A histidine flanked by acidic side chains marks the helical binding site on the target, a DUF2524 family protein from Bacillales. The binder is a nanobody (VHH). Every structure here, and every gain, loss or lack of change, is a computational estimate rather than a measurement.

Target sequence: MATRQSVDHFLEQCEGALHFAEFEFNEASRQEHYDDEQFQNSQRYIEEALTDMEQLYASSNDQQREMLSRMKQQLNQLKNEMILLQH

Starting nanobody: QLQLVESGGGLVQAGGSLRLSCTASGFTYEMGWFRQGPGKEREFVASISASGGRTYYADSVKGRFTISRDNAKNTLYLQMNSLKSEDTAVYYCATAPSLLGSYDDEGYYSYWGKGTRVTVSS

Predicted complex (target, then binder):
């Protein structure tokens, strides 16, 4: 693992995915429908971020793990809200 | 298929400026610029994280080039100031499909534009 591109870099990638998914969630909520390809893409990006985070977590120090855990909570919260919106 | 289209290349005198653009057909993680000069290997120029919150530069361009992105338009920019003859190259836009990898490694990037030529005359 390249430590220079590290946890901070990964978190910025996660922020990108989170913001994209927040936008798609808000659009879907306003329309009360979602069969939008972009909504499904944003769900996939959230899952990829959560999956990749586990790899990085294992090699991270305590401070880095705390930062990853906070992002994980945000991603999981949005993931769950998006699932509920589909029902 | 994700598509990347660069624009903004051209001929400019040393000391001048150019702004390159790259439009992606959808959301992308890391985006970057690479360049290949005459008879040289393609080299890293600059990259920006998916959120736009972190930027990275090759030492040869620090202080002269600025990378940015507009995620609402899926567009990447490279503002090139104080251009030198050694900046002459074909500039490539690239993006990574994954959150993990080294921003300055060509292998991290899976999608590439066709390039835009920048020529800096003395």
């Amino acid at each position: 693992m390249a430590t220079r591109q590290s946890v901070d870099h990964f978190l910025e990638q996660c922020e990108g995915a989170l913001h994209f998914a927040e936008f798609e969630f808000n659009e879907a909520s306003r329309q009360e429908h979602y069969d939008d390809e972009q909504f499904q893409n944003s769900q996939r990006y959230i899952e990829e971020a959560l999956t990749d985070m586990e790899q990085l977590y294992a090699s991270s120090n305590d401070q880095q793990r705390e930062m990853l855990s906070r992002m994980k909570q945000q991603l999981n919260q949005l993931k769950n809200e998006m699932i509920l919106l589909q029902h | 298929q994700l598509q990347l289209v660069e624009s903004g290349g051209g001929l400019v005198q040393a000391g001048g400026s150019l702004r390159l653009s790259c439009t992606a057909s959808g959301f992308t993680y890391e985006m970057g610029w690479f360049r290949q000069g005459p008879g040289k290997e393609r080299e890293f120029v600059a990259s920006i994280s998916a959120s736009g919150g972190r930027t990275y530069y090759a030492d040869s361009v620090k202080g002269r080039f600025t990378i940015s992105r507009d995620n609402a338009k899926n567009t990447l920019y490279l503002q090139m100031n104080s251009l030198k003859s050694e900046d002459t190259a074909v500039y490539y836009c690239a993006t990574a499909p994954s959150l993990l990898g080294s921003y300055d490694d060509e292998g991290y990037y899976s999608y590439w534009g066709k390039g835009t030529r920048v020529t800096v005359s003395s």

Numbering runs sequentially along each chain and follows no antibody scheme. At the start, the binder's CDR1 loop reaches from that histidine, target H9, across to Y45. CDR2 lies along target D8 to E15, and CDR3 spans target F10 and D52. Each replacement is made in the binder and judged against the baseline, the best design so far, which is initially the starting nanobody.

## Variant 1: S98V

With S98V in CDR3, predicted affinity falls sharply. The serine only grazes target Q13 and D52, and the valine variant cannot be placed reliably on the target. Such light contacts do not explain the loss, though a branched, nonpolar side chain may disturb the loop's shape.

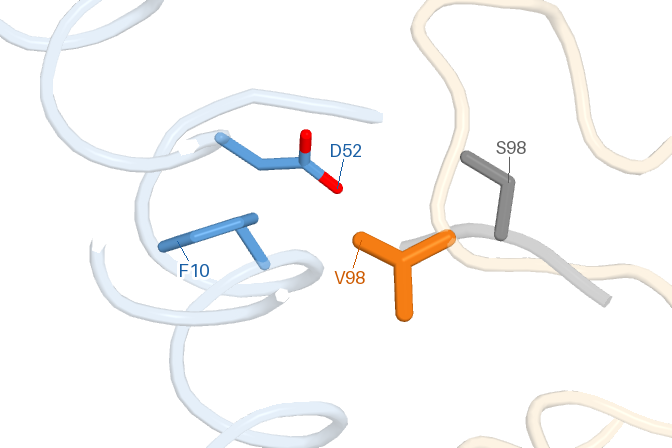
S98V laid onto the baseline pose, with the old side chain in gray, the new one in orange, and target F10 and D52 in blue. Each close-up shows one of several predicted models, with close polar atoms joined by dashes; a bond that most other predictions lack is treated as absent in the text.

## Variant 2: F27V

F27V in CDR1 makes the modelled interaction much weaker. The phenylalanine rests against target G16, A17, F20 and Y45, where small residues leave room beside aromatic ones. Valine yields no dependable binding geometry, probably because it is too short to fill that space.

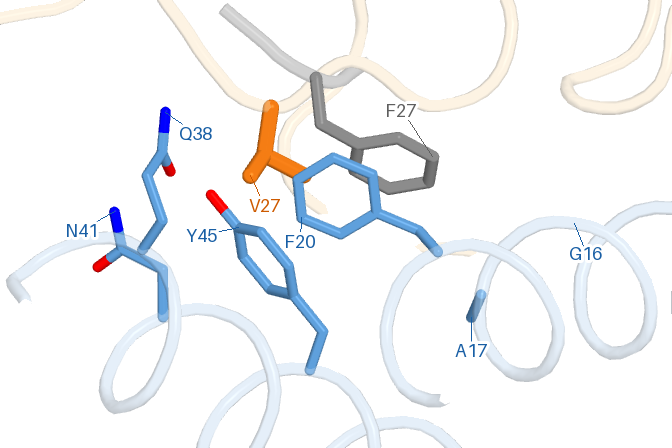
F27V with target residues including G16, A17, F20 and Y45.

## Variant 3: G101R

Predicted affinity falls with G101R in CDR3. The glycine makes only glancing contact with target H9, and with arginine the binder's placement becomes uncertain. The loop may need glycine's flexibility or lack room for a long side chain.

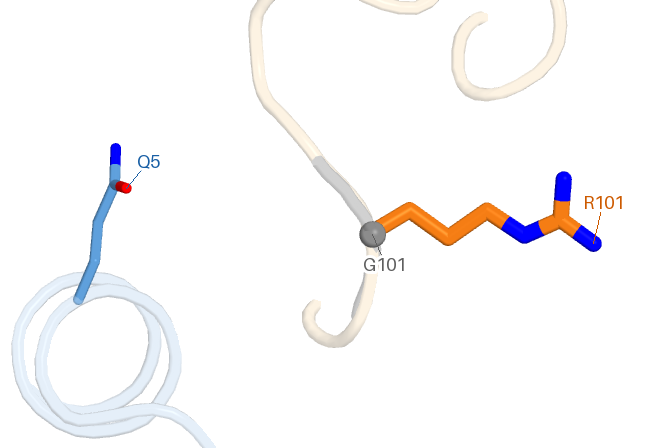
G101R beside target Q5.

## Variant 4: P97R

P97R, early in CDR3, makes the modelled interaction much stronger. The proline scarcely reaches target E48, and the arginine has no lasting target contact. The gains appear elsewhere: the backbone of binder E30 hydrogen-bonds to target Q13, and binder R54 settles against target H9. The benefit therefore seems indirect, perhaps because removing a rigid proline lets the loops adjust. This variant becomes the baseline.

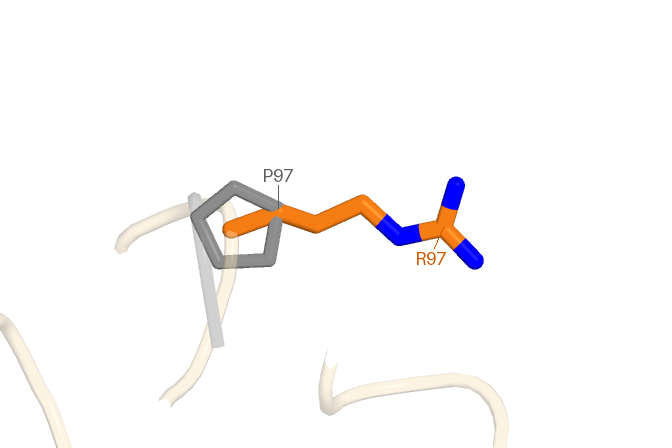
P97R, with no target residue near enough to be drawn.

## Variant 5: E30I

The CDR1 replacement E30I brings a steep fall in predicted affinity. The glutamate hydrogen-bonds to target H9 and Q13, and its backbone also bonds to Q13. Isoleucine has no side-chain group for such bonds, which may be why no convincing complex emerges.

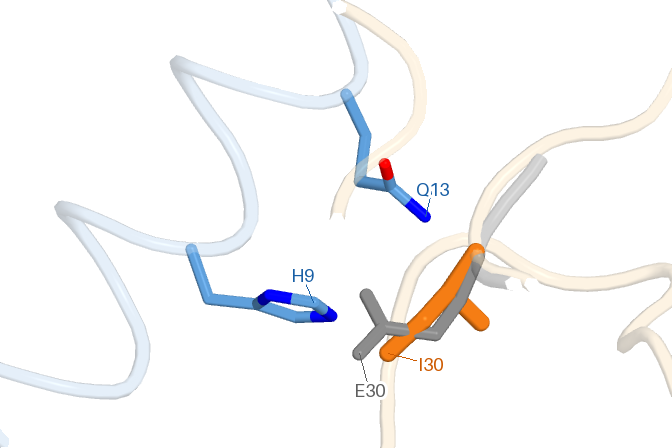
E30I next to target H9 and Q13.

## Variant 6: L99D

The modelled interaction gets far weaker with L99D in CDR3. The leucine nestles among target F10, Q13, C14, E48 and A49, while its backbone bonds to Q5. The aspartate variant has no well-defined position. It likely suffers both from lost hydrophobic packing and from placing a negative charge near target E48.

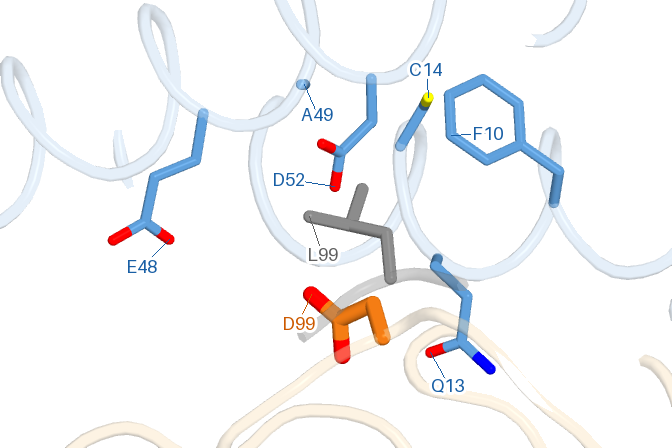
L99D laid onto the baseline pose, among target F10, Q13, C14, E48, A49 and D52.

## Variant 7: Y56W

With Y56W at the end of CDR2, predicted affinity falls a long way. The tyrosine lies against target H9, whereas tryptophan leaves the arrangement of the complex in doubt. Being aromatic is apparently not enough, and the larger ring may fit poorly.

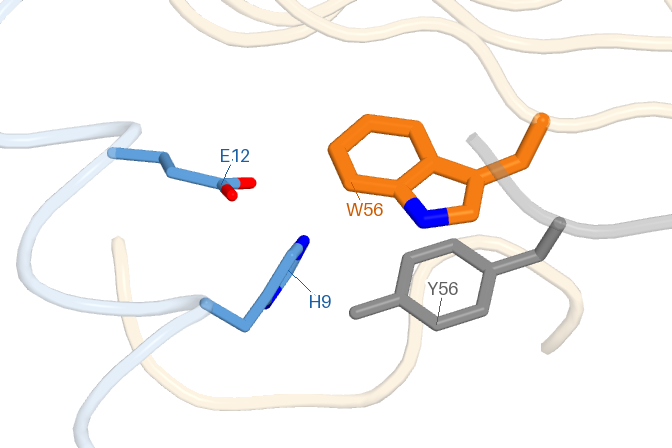
Y56W near target H9 and E12.

## Variant 8: S51N

S51N in CDR2 leaves the modelled interaction much weaker. The serine sits close against target E12 and E15, hydrogen-bonding to both the side chain and backbone of E12, and the two backbones also bond directly. The asparagine variant cannot be positioned with confidence. Although still polar, it is probably too long for this close fit.

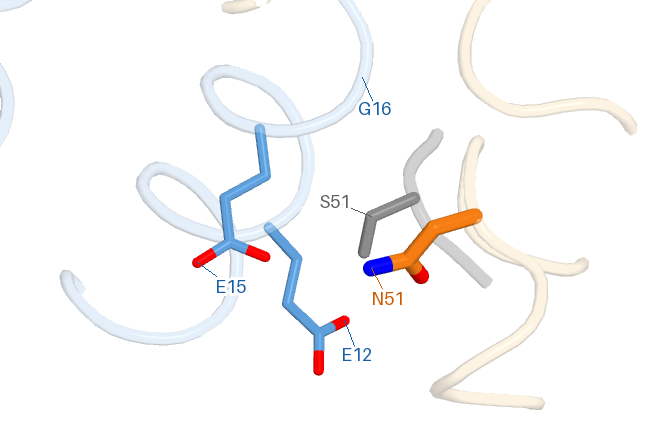
S51N alongside target E12, E15 and G16.

## Variant 9: G101K

Predicted affinity falls heavily with G101K. In the current baseline, the glycine backbone hydrogen-bonds to target Q5, but lysine gives no trustworthy geometry. As with arginine, the cause could be bulk, positive charge or the loss of a backbone shape that glycine allows.

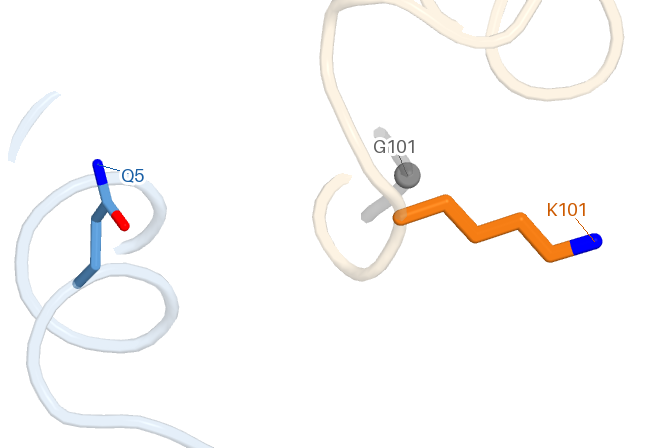
G101K beside target Q5.

## Variant 10: L100M

L100M in CDR3 leaves predicted affinity essentially unchanged. Methionine touches target F10 and D52 just as leucine does, suggesting that a flexible hydrophobic chain of similar size can serve. Binder E30 loses its backbone bond to target Q13, and binder S49 loses contact with target E12, at no evident net cost. The baseline keeps leucine.

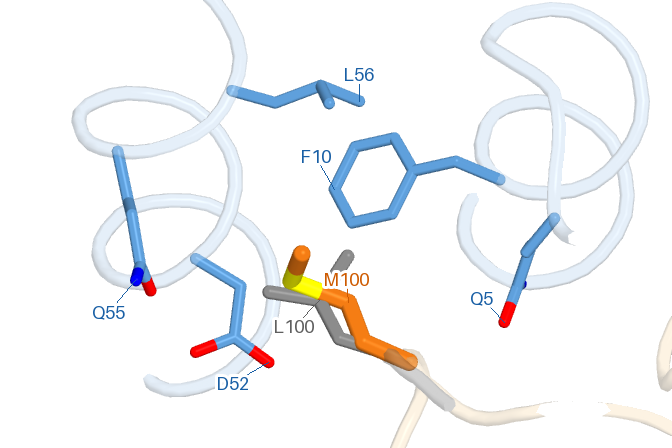
L100M with target Q5, F10, D52, Q55 and L56.

## Variant 11: L100Y

With L100Y, the modelled interaction gets far weaker. Leucine's fit against target F10 and D52 gives way to an unresolved binding arrangement. Since methionine is tolerated, the likely problem is tyrosine's broad, rigid ring or its polar tip.

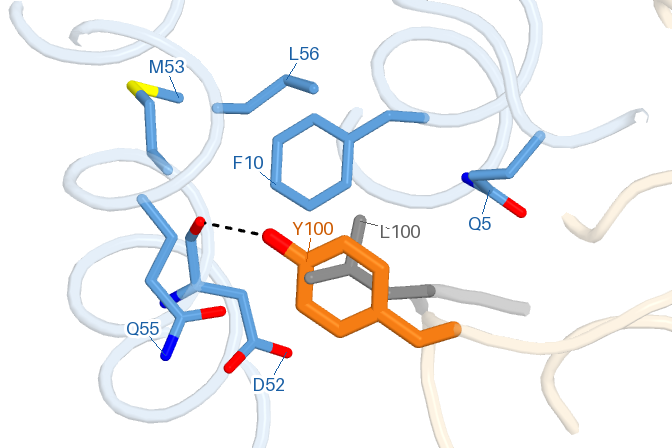
L100Y with target residues including F10, D52, M53 and L56.

## Variant 12: Y29F

Y29F in CDR1 causes a large fall in predicted affinity. The tyrosine leans on target Y45 and hydrogen-bonds to E48. Phenylalanine lacks only the hydroxyl, yet the binder no longer has a reliable placement, which suggests that the polar link to target E48 matters.

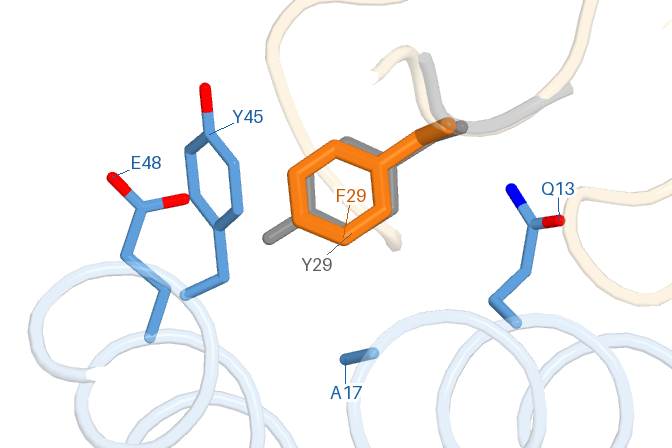
Y29F among target Q13, A17, Y45 and E48.

## Variant 13: Y56H

The modelled interaction is much weaker with Y56H. Tyrosine's contact with target H9 has no clear counterpart, because the new complex is poorly defined. A smaller ring and a larger one both fare badly, so tyrosine's particular shape or its hydroxyl may be needed.

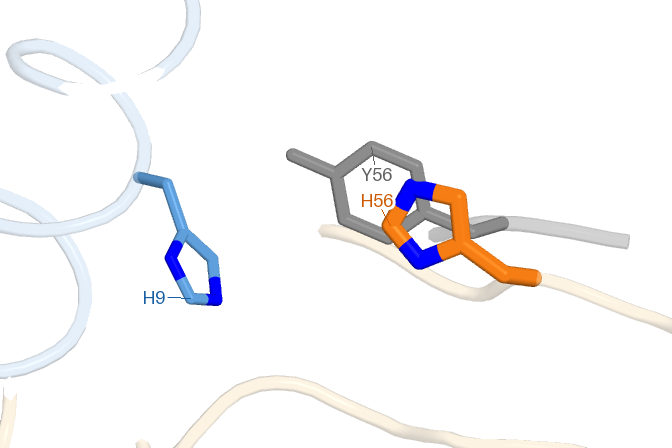
Y56H next to target H9.

## Variant 14: R54N

Predicted affinity falls sharply with R54N in CDR2. The arginine stretches along target D8, H9 and E12 and forms a salt bridge with D8. Asparagine reaches only E12, and binder E30 also loses its hydrogen bonds to target Q13. This acidic stretch seems to favor arginine's length and positive charge.

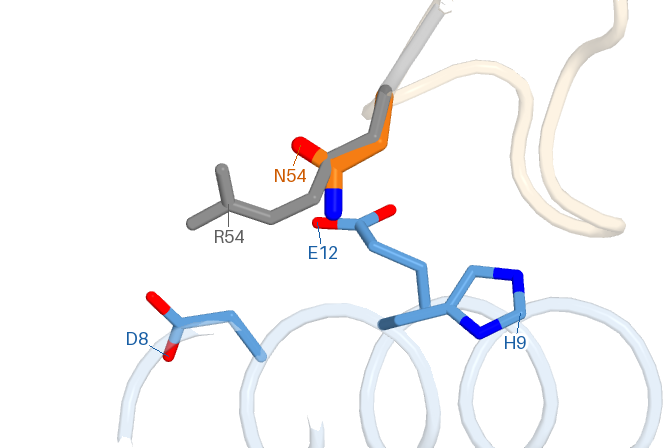
R54N with target D8, H9 and E12.

## Variant 15: G53S

G53S, also in CDR2, makes the modelled interaction far weaker. The glycine only brushes target E12, and serine leaves the binder without a credible placement. That contact explains little, but the turn may require backbone angles that suit glycine.

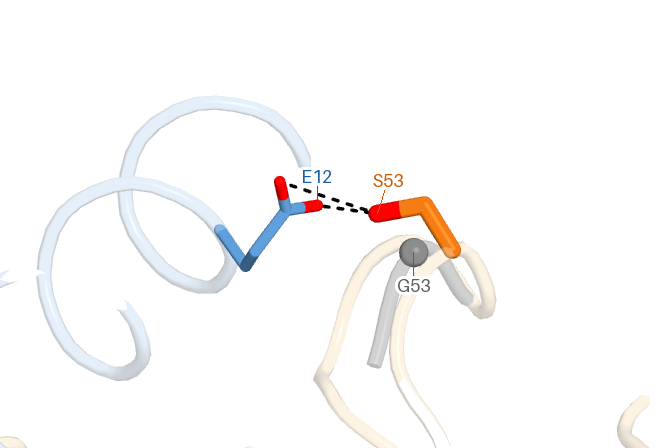
G53S near target E12.

## Variant 16: S102D

With S102D in CDR3, predicted affinity rises. The serine touches target T3 and hydrogen-bonds to its backbone. Aspartate still touches T3 but bonds to the backbone of target R4, while binder D104 gains a salt bridge with R4. A negative charge plausibly suits this region near the target's N-terminus. Binder E30 gives up its backbone bond to target Q13, and binder S49 its contact with target E12. S102D joins P97R in the baseline.

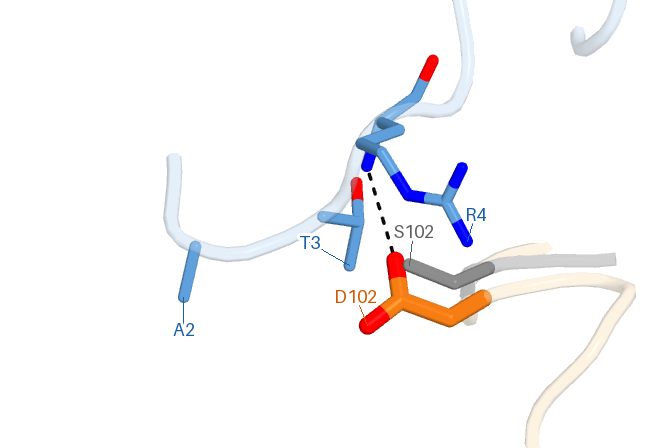
S102D beside target A2, T3 and R4.

## Variant 17: Y29R and Y108E

Combining Y29R in CDR1 with Y108E in CDR3 makes the modelled interaction stronger. R29 keeps the contact with target Y45, lies against E48 and exchanges tyrosine's hydrogen bond to E48 for a salt bridge. Y108 hydrogen-bonds to target Q13, whereas E108 has no persistent target contact.

Elsewhere, the backbones of binder F27 and L99 gain bonds to target Y45 and E48 respectively, and binder S49 touches target E12 again. Binder E30 loses its bond to target Q13, and binder L99 loses its links to target Q5 and C14. The salt bridge is a plausible contributor, but neither replacement is tested alone, so neither can take the credit. Both enter the baseline.

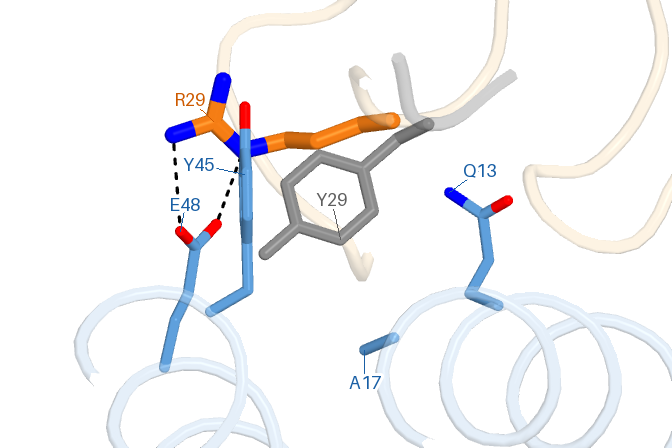
Y29R among target Q13, A17, Y45 and E48.

## The best design

Variant 17 ranks highest overall. It carries Y29R, P97R, S102D and Y108E, its interface is modelled with confidence, and its predicted affinity is far above that of the start.

Final sequence: QLQLVESGGGLVQAGGSLRLSCTASGFTREMGWFRQGPGKEREFVASISASGGRTYYADSVKGRFTISRDNAKNTLYLQMNSLKSEDTAVYYCATARSLLGDYDDEGEYSYWGKGTRVTVSS

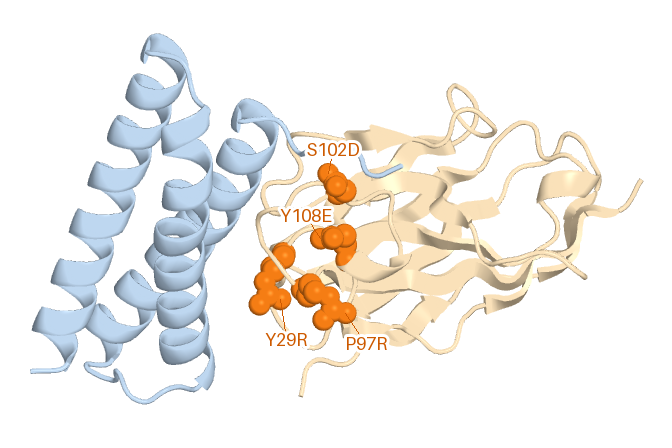
The whole final complex, with the target in pale blue, the binder in pale orange and the side chains that differ from the start as orange spheres.

## What this target wants

The predictions favor hydrophobic side chains fitted to the target's helices. Binder F27 supplies a ring beside target F20 and Y45, and binder L99 sits against target Q13, E48 and A49. At binder position 100, either leucine or methionine suits target F10 and D52.

Around these, they favor well-matched polar groups. Binder E30 hydrogen-bonds to target H9, the small S51 bonds closely to target E12, and the long, positive R54 lies along target D8, H9 and E12. In the final design, binder Y103 and the backbone of A50 bond to target Q13. Binder position 29 appears to need a side chain that both touches target Y45 and offers a polar partner to E48, as arginine does in the design that also carries E108. Arginine is preferred to proline at binder position 97, and aspartate to serine at 102.

The predictions argue against shrinking binder F27 or R54, removing the polar group at 29 or 30, and placing an acid at 99, tyrosine at 100, valine at 98 or asparagine at 51. They also favor keeping tyrosine at 56 and glycine at 53 and 101, where every replacement tried lowers predicted affinity despite limited contact with the target.